The target was peptide methionine sulfoxide reductase MsrA, from bacteria.

Target sequence: MIKTIYLAGGCFWGVQHYFDQFDGILKTIVGYANGKTQNPEYKDVKAGLTGHAETLEIQYDDKTISLSKILDLYFDIIDPVSVNQQGEDIGISYRTGIYYVEKTDLETIQSKYNEIQKKYDSPLAVEVEPMKNFFNAEEYHQKYLDKNPGAYCHIPASKFKKGL

Starting antibody Fv, with VH and VL each numbered sequentially: VH: EVQLVQSGAEVKKPGSSVKVSCKASGGSLSDFAISWVRQAPGQGLEWMGGIMSIFGFTNYAQKFQGRVTITADESTSTAYMELSSLRSEDTAVYYCARGLDVKYYGVFSWGQGTLVTVSS VL: NFMLTQPHSVSESPGKTVTISCTRSSGDIKYFDIYWYQQRPGSAPTTVIYRNNERPSGVPDRFSGSIDSSSNSASLTISGLKTEDEADYYCQSYDGILMIGVFGGGTKLTVL

Predicted structure:
């Protein structure tokens, strides 16, 4: 079955490039999610004027890759106790979050969340919310690290097959 | 390789303005952030401001807020820094510098520098 | 929102190793890339280290960078010192709150 999950993990250039390498990830789109404004633009999102988070929309085949595995991969590339910051990017648009479409996914999300929380003395800063709204980011941002190899990525190069 | 070539030295009177240009050859200004950095005689490097032209962001160090204006002309691949209300302490070498990225101001390559002398 | 503190000067003999420190006053240094610039007298700066520990093409491998989270500092290490390494060295980091660059005060390296 083809399923969808939305992951906010800091700068979406790196998050997209990371998830695009895995079998079972069928399509990814970077965008702006769970904010207050309509049709947001990157400049206003980055300025914290919109309430949106930089977010990756992931379509996956649940027979090839499980949601639990996707969440393992997600937690492997974020600092889950960092509030509104990943790497050099600071602001509400760089907050971490798991935004679900199907309520039935909550059991898996909560189980993984609780597992990860045991590894940290501080409360996790990763929000868990239903997907409220998602707007595609500008075409310039789509597949950015594919189009611009060697550009900044907060994710260590060892996490990529191609040695980004 | 992207090269940054700056306009020539200038001698200015106190109270005037100077506009220094920085032409990027071998690349587009939309491919990286540009910083402007100055160095007074015998002093260290001082970050003045920068532009992330693809996103329309300009950022200024607080010291220069209100006196410095940074712009870019994508059609000529040229960035500009204008400093107004010049004083003798503004005598310095002014550098443009570019990063590897369209955001963040880490410098990968430097322009040759432009000496601006402010004297009466 | 933060300062980068470097020693004013360091000196060492040819062939030896020197380390120049760059200490971040607040915020965890592990979240931010550190850049290092060499400036010889009368010349524009050149980048010798980017993104903590990467060398641009043409920079000898005797130049290396590192980060130490426990002291909240970065280090530039130059091994096999040559007289041509005598220069001023600056570190830089990004202030993600103000979206500006921040330079250290610079370190004069003397090769005796």
């Amino acid at each position: 079955m083809i399923k969808t999950i939305y992951l906010a993990g800091g700068c979406f250039w790196g998050v997209q490039h990371y998830f695009d390498q895995f079998d079972g990830i069928l399509k990814t789109i970077v965008g702006y999610a769970n904010g207050k404004t309509q049709n947001p633009e990157y400049k206003d999102v980055k300025a914290g004027l919109t309430g949106h988070a930089e977010t990756l929309e992931i379509q996956y085949d649940d027979k090839t890759i499980s949601l639990s595995k996707i969440l393992d991969l997600y937690f492997d590339i974020i600092d889950p106790v960092s509030v509104n910051q990943q790497g050099e990017d600071i602001g509400i648009s760089y907050r971490t979050g798991i935004y679900y479409v199907e309520k039935t996914d909550l059991e898996t999300i909560q189980s993984k969340y609780n597992e990860i929380q045991k590894k940290y003395d501080s409360p996790l800063a990763v929000e868990v919310e239903p997907m409220k709204n998602f707007f595609n980011a500008e075409e310039y941002h789509q597949k950015y690290l594919d189009k611009n190899p060697g550009a900044y990525c907060h994710i260590p190069a060892s996490k990529f097959k191609k040695g980004l | 390789e992207v090269q940054l070539v700056q306009s020539g030295a200038e001698v200015k009177k106190p109270g005037s303005s100077v506009k220094v240009s920085c032409k990027a050859s071998g690349g587009s200004l939309s491919d990286f952030a540009i910083s402007w950095v100055r160095q007074a005689p015998g002093q260290g490097l001082e970050w003045m401001g920068g532009i992330m032209s693809i996103f329309g962001f300009t950022n200024y160090a607080q010291k220069f807020q209100g006196r410095v204006t940074i712009t870019a002309d994508e059609s000529t691949s040229t960035a500009y820094m204008e400093l107004s209300s010049l004083r003798s302490e503004d005598t310095a070498v002014y550098y443009c510098a570019r990063g590897l990225d369209v955001k963040y101001y880490g410098v990968f390559s430097w322009g040759q520098g432009t000496l601006v002398t402010v004297s009466s | 929102n933060f300062m980068l503190t470097q020693p004013h000067s360091v000196s060492e003999s040819p062939g030896k190793t020197v380390t120049i420190s760059c200490t971040r006053s607040s915020g965890d240094i592990k979240y931010f890339d550190i850049y290092w610039y060499q400036q010889r007298p009368g010349s524009a700066p050149t980048t010798v280290i980017y993104r903590n520990n990467e060398r641009p093409s043409g920079v000898p491998d005797r130049f290396s960078g590192s980060i130490d989270s426990s002291s909240n500092s970065a280090s530039l290490t130059i091994s096999g010192l040559k007289t041509e390494d005598e220069a001023d060295y600056y570190c830089q980091s990004y202030d993600g709150i103000l979206m500006i660059g921040v330079f250290g005060g610079g370190t004069k390296l003397t090769v005796l």

None of these binders was made or assayed; all structures and binding effects are predictions.

## Round 1: VH Y104R

VH Y104R came out far behind the starting sequence in the prediction. The CDR-H3 tyrosine had rested against target E88, D89 and Y152 and hydrogen-bonded to D89, whereas the arginine variant could not be placed reliably. A positive charge might seem suited to this acidic loop, but it apparently could not replace the ring and its hydroxyl. The start remained the parent sequence.

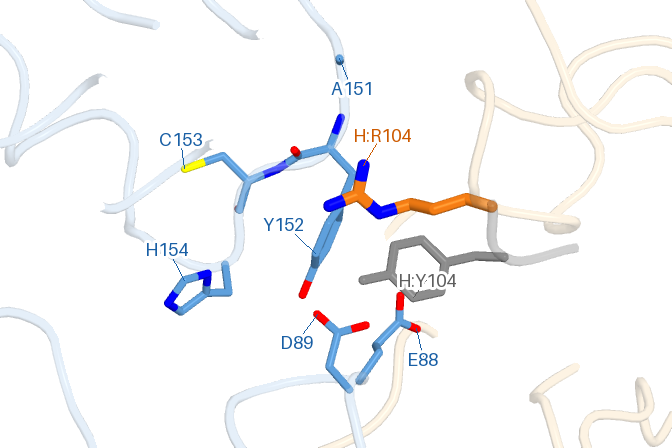
VH Y104R overlaid on the parent pose, with the old side chain gray, the new one orange and target residues, including E88, D89 and Y152, blue. Dashes in these pictures mark polar contacts in a single prediction; only those that persist from model to model count as bonds in the text.

## Round 2: VH F55W + VH D101Y

The prediction put VH F55W + VH D101Y far behind the parent sequence, and both were dropped. VH F55 in CDR-H2 had sat among target aromatics W13, Y42, Y140 and H141. VH D101 in CDR-H3 had touched target Y152 and hydrogen-bonded to its backbone. No dependable complex emerged, and either larger side chain may have crowded its site.

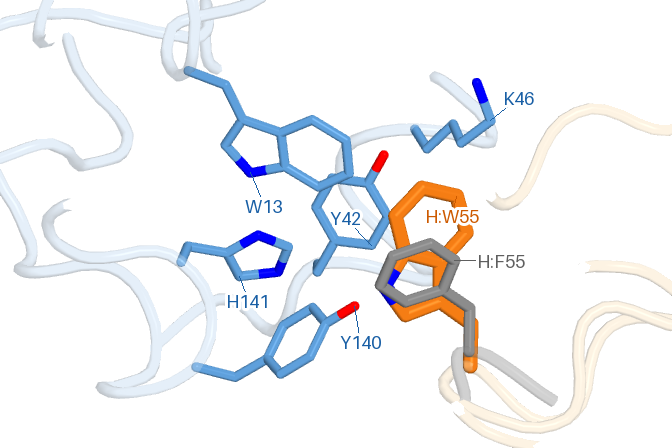
VH F55W superimposed on the parent pose among target W13, Y42, Y140 and H141.

## Round 3: VL D33E

VL D33E fell far behind in the prediction and was discarded. The CDR-L1 aspartate had made a backbone hydrogen bond with target E88, despite their like charges lying close together. Glutamate's extra methylene may have brought the acids closer still, although the modelled binding mode was too uncertain to confirm this.

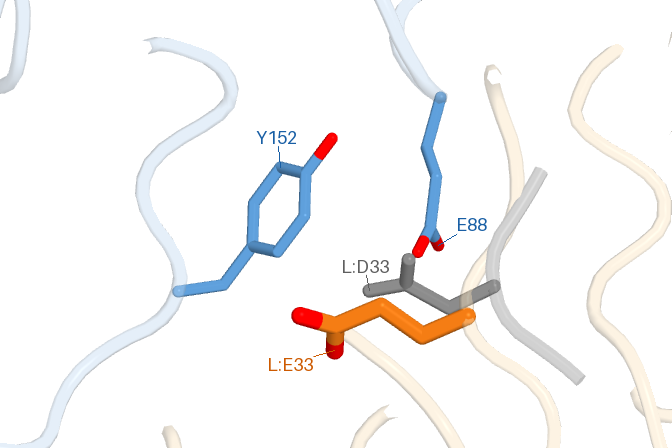
VL D33E beside target E88 and Y152.

## Round 4: VL G96L + VL I97F

With VL G96L + VL I97F, the design came out far behind in the prediction, so the parent sequence stood. In CDR-L3, VL G96 had grazed target E88 and I90, and VL I97 had leaned on I90. The variant found no convincing position on the target, suggesting that the loop lacked room for one or both larger side chains.

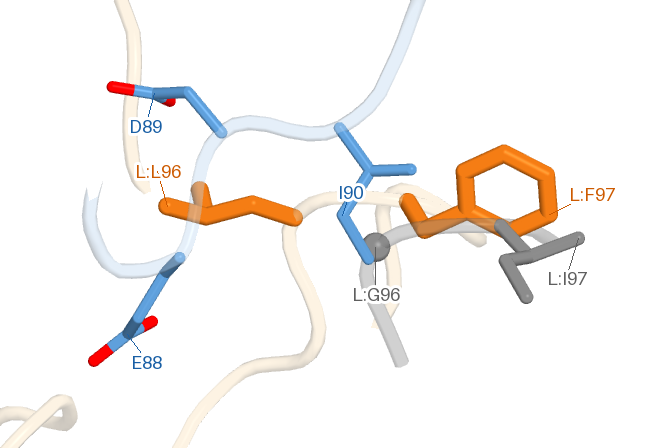
VL G96L + VL I97F near target E88, D89 and I90.

## Round 5: VH F55Y + VH F57E

VH F55Y + VH F57E finished far behind in the prediction and was set aside. The first substitution added a hydroxyl at the target's aromatic cluster. The second put an acid where a ring had lain against target K43 and K46. Salt bridges to those lysines were chemically plausible, but no trustworthy complex formed, and the two effects could not be separated.

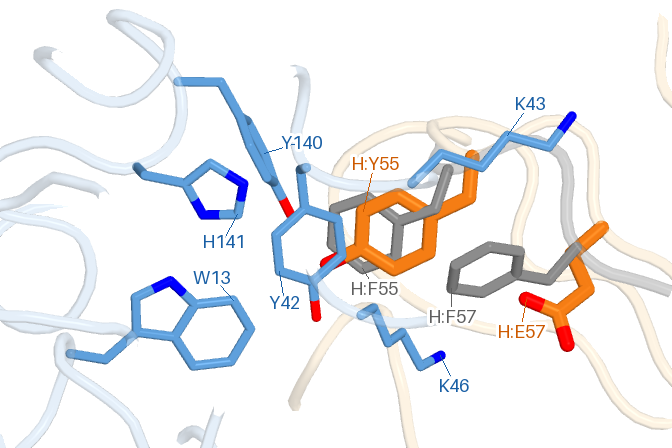
VH F55Y + VH F57E with target W13, Y42, K43, K46, Y140 and H141.

## Round 6: VH V102L

VH V102L came out behind by a wide margin in the prediction and was not kept. The CDR-H3 valine had contacted target W13; with leucine, the binder's placement became uncertain. Leucine is longer and lacks valine's beta branch, so it may have disturbed the fit against the indole or the shape of the loop.

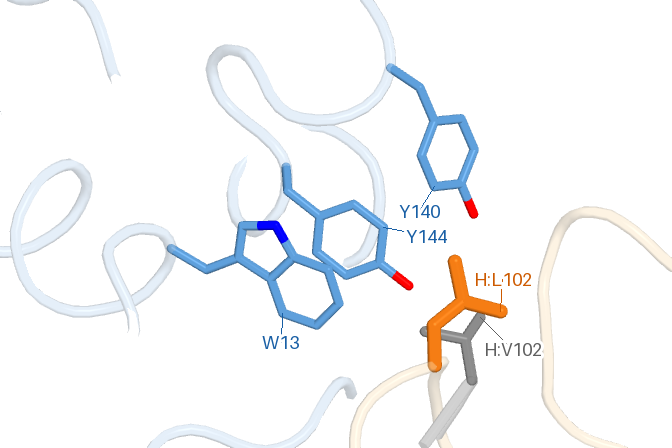
VH V102L near target W13, Y140 and Y144.

## Round 7: VH F57W + VH Y104F

The pair VH F57W + VH Y104F landed far behind in the prediction, leaving the parent sequence unchanged. Tryptophan enlarged the ring beside target K43 and K46, while phenylalanine removed the hydroxyl that had bonded to target D89. Losing that bond would be consistent with round 1, but the variant gave no reliable structure, and the tryptophan could also have been responsible.

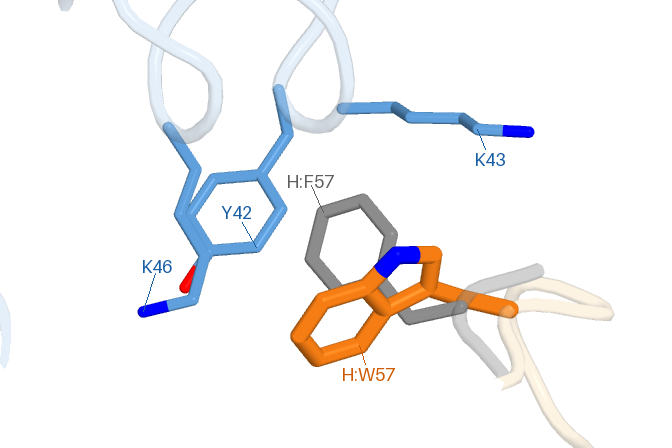
VH F57W laid over the parent pose beside target Y42, K43 and K46.

## Round 8: VL F32W

In the prediction, VL F32W ended far behind and was rejected. The CDR-L1 phenylalanine had lain against target E88 and I90, and the tryptophan variant had no well-defined binding mode. The indole was perhaps too bulky for this stretch of target loop.

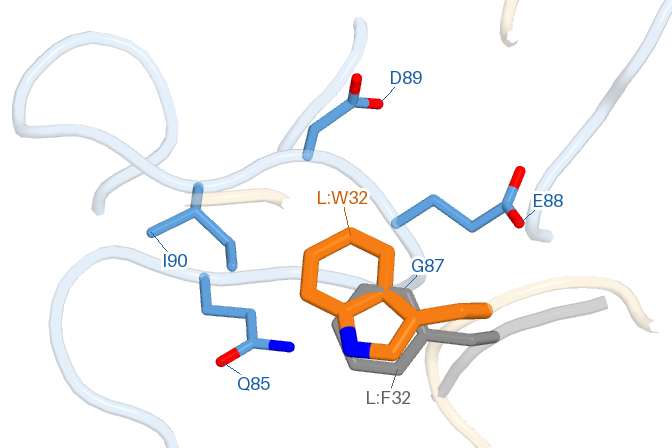
VL F32W overlaid on the parent pose near target G87, E88 and I90.

## Round 9: VH I54Y + VL R51L

VH I54Y + VL R51L came out far behind in the prediction, and neither was retained. VH I54 had touched target Y140. VL R51 in CDR-L2 had hydrogen-bonded to the backbone of target G150 and rested on Y152. Leucine's side chain cannot make that bond, and tyrosine needs more room than isoleucine, so either might explain why no credible complex appeared.

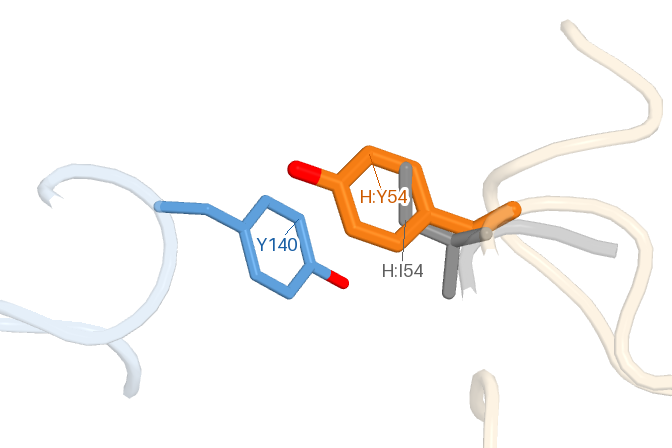
VH I54Y superimposed on the parent pose next to target Y140.

## Round 10: VL I97A + VL M99D

VL I97A + VL M99D came out ahead in the prediction and became the parent sequence. Alanine kept the contact with target I90 using a smaller side chain. Methionine had simply lain against target K46, whereas aspartate formed a salt bridge with it.

Elsewhere, the positive charge of VH K103 no longer sat close to target K46, while VH F55 lost contact with target W13 and VL R51 with target Y152. Better charge pairing around target K46 was a plausible source of the gain, although neither substitution was tried alone.

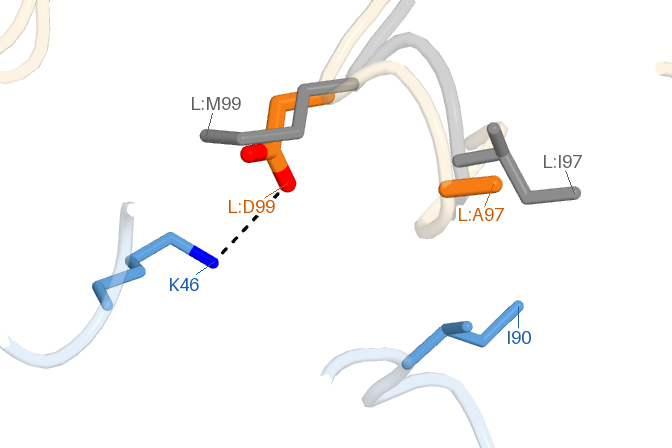
VL I97A + VL M99D with target I90 and K46.

## Round 11: VH S30N + VL F32G

The prediction placed VH S30N + VL F32G ahead, and both were carried forward. VH position 30, in CDR-H1, had no consistent target contact as either serine or asparagine. VL F32 had pressed against target E88, which glycine only brushed. Meanwhile, VL Y31 gained contact with target Q85, and VL R51 returned to target Y152. Removing the ring may have let CDR-L1 settle more comfortably, in keeping with round 8, but a contribution from VH S30N could not be excluded.

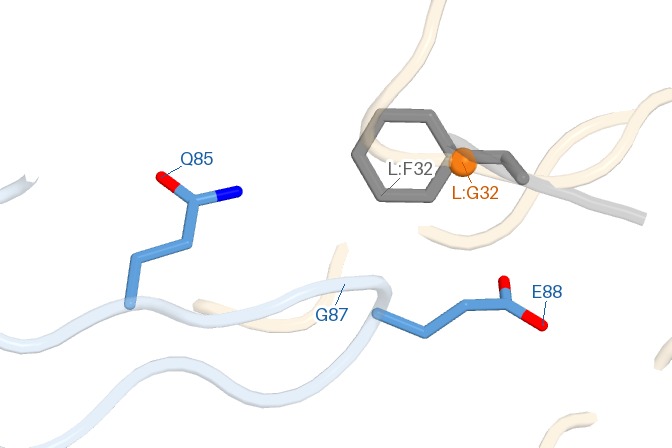
VL F32G beside target Q85, G87 and E88.

## Round 12: VH F55A + VL D33Y

VH F55A + VL D33Y came out behind in the prediction and was dropped. In the current parent, VH F55 touched target W13, Y42, Y140 and H141, but alanine reached only Y42. VL Y33 kept the backbone hydrogen bond to target E88 while shifting its packing from E88 to Y152.

VH V102 gained contact with target Y144, and VL Y31 gained a backbone bond to target E88 but left Q85. Hydrogen bonds from VH D101 to target Y152 and from VH K103 to target Y42 disappeared. Emptying the aromatic cluster was a likely cost, though it was not isolated.

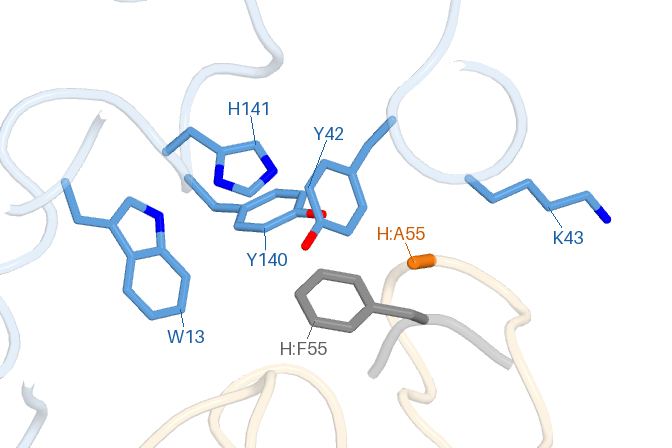
VH F55A among target W13, Y42, Y140 and H141.

## Round 13: VL Y31H

VL Y31H fell behind in the prediction, so tyrosine stayed. It had hydrogen-bonded to target D79 and lain against Q85 and G87. Histidine kept the G87 contact but bonded instead to Q85 and, backbone to backbone, to E88. Nearby, VL R51 moved from target Y152 to A151, VL D33 picked up target Y152, and VL A97 lost target I90. The shorter side chain probably could not reach target D79, and the new bonds apparently did not compensate.

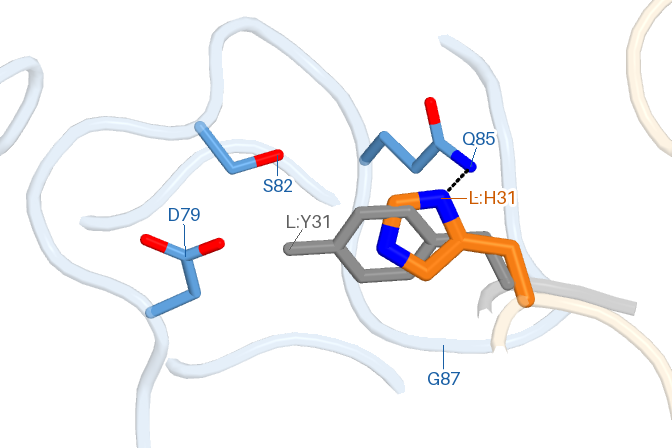
VL Y31H near target D79, Q85 and G87.

## Round 14: VH F57I

VH F57I moved ahead in the prediction and joined the parent sequence. Phenylalanine had contacted target Y42, K43 and K46, whereas isoleucine touched only K43. The contacts alone did not explain the gain, although a compact branched side chain may sit more easily against this helix.

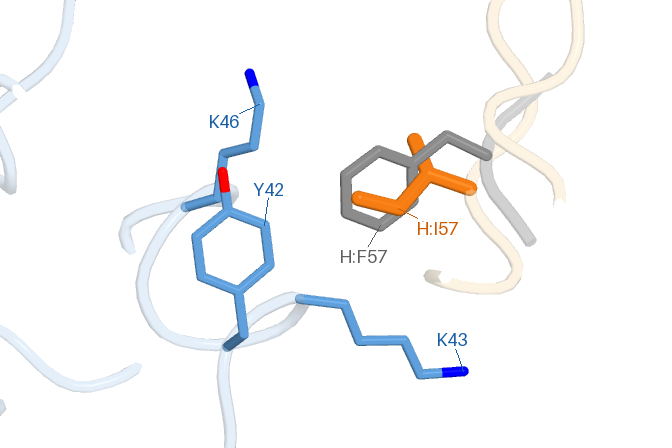
VH F57I beside target Y42, K43 and K46.

## Round 15: VL G96M

VL G96M came out far behind in the prediction and was discarded. Methionine lay against target E88 and I90, which glycine had only skimmed. However, VH Y104 lost its packing against target D89, and VL Y31 lost its hydrogen bond to target D79. The added bulk seemed to displace more valuable interactions, as may also have happened in round 4.

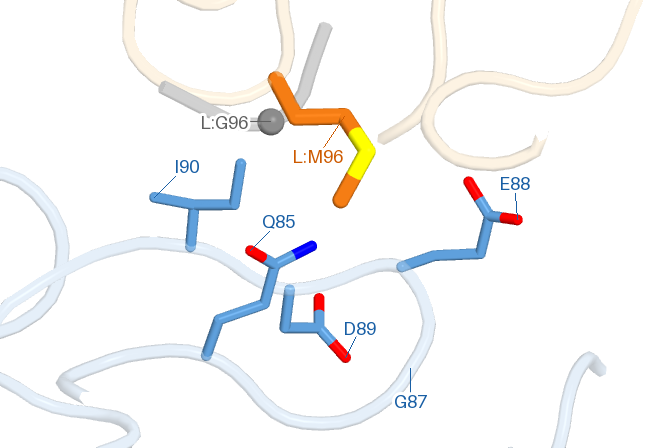
VL G96M near target G87, E88, D89 and I90.

## Final design

The best design came from round 14 and carried VH S30N + VH F57I + VL F32G + VL I97A + VL M99D. It came out far ahead of the start in the prediction, with a confidently modelled interface.

Final sequence: VH: EVQLVQSGAEVKKPGSSVKVSCKASGGSLNDFAISWVRQAPGQGLEWMGGIMSIFGITNYAQKFQGRVTITADESTSTAYMELSSLRSEDTAVYYCARGLDVKYYGVFSWGQGTLVTVSS VL: NFMLTQPHSVSESPGKTVTISCTRSSGDIKYGDIYWYQQRPGSAPTTVIYRNNERPSGVPDRFSGSIDSSSNSASLTISGLKTEDEADYYCQSYDGALDIGVFGGGTKLTVL

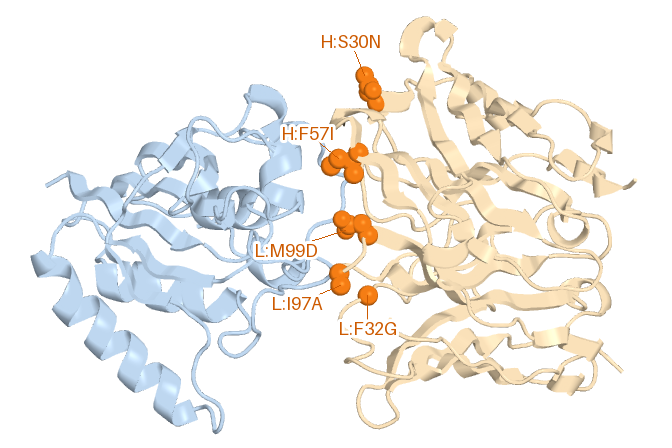
The whole final complex, with the target pale blue, the binder pale orange and side chains that differ from the start as orange spheres.

## What the predictions favored

At the target's aromatic patch, the predictions favored closely sized hydrophobic side chains: VH F55 among target W13, Y42, Y140 and H141, VH V102 against W13, and VH I54 against Y140. VH K103 added packing on target W13 and a hydrogen bond to Y42.

Along the target's loops, they favored tyrosines that both pack and hydrogen-bond, with VH Y104 reaching target D89 and VL Y31 reaching target D79. Polar VH D101 and VL R51 held the target backbone at Y152 and G150, respectively. Near the target's lysines, the preferred design set a compact VH I57 against K43 and an acidic VL D99 against K46.

Beside target E88 and I90, the best combination kept side chains small, with VL G32, G96 and A97. The predictions argued against adding bulk there, lengthening VH V102 or the acid at VL D33, and giving up either tyrosine's hydrogen bond.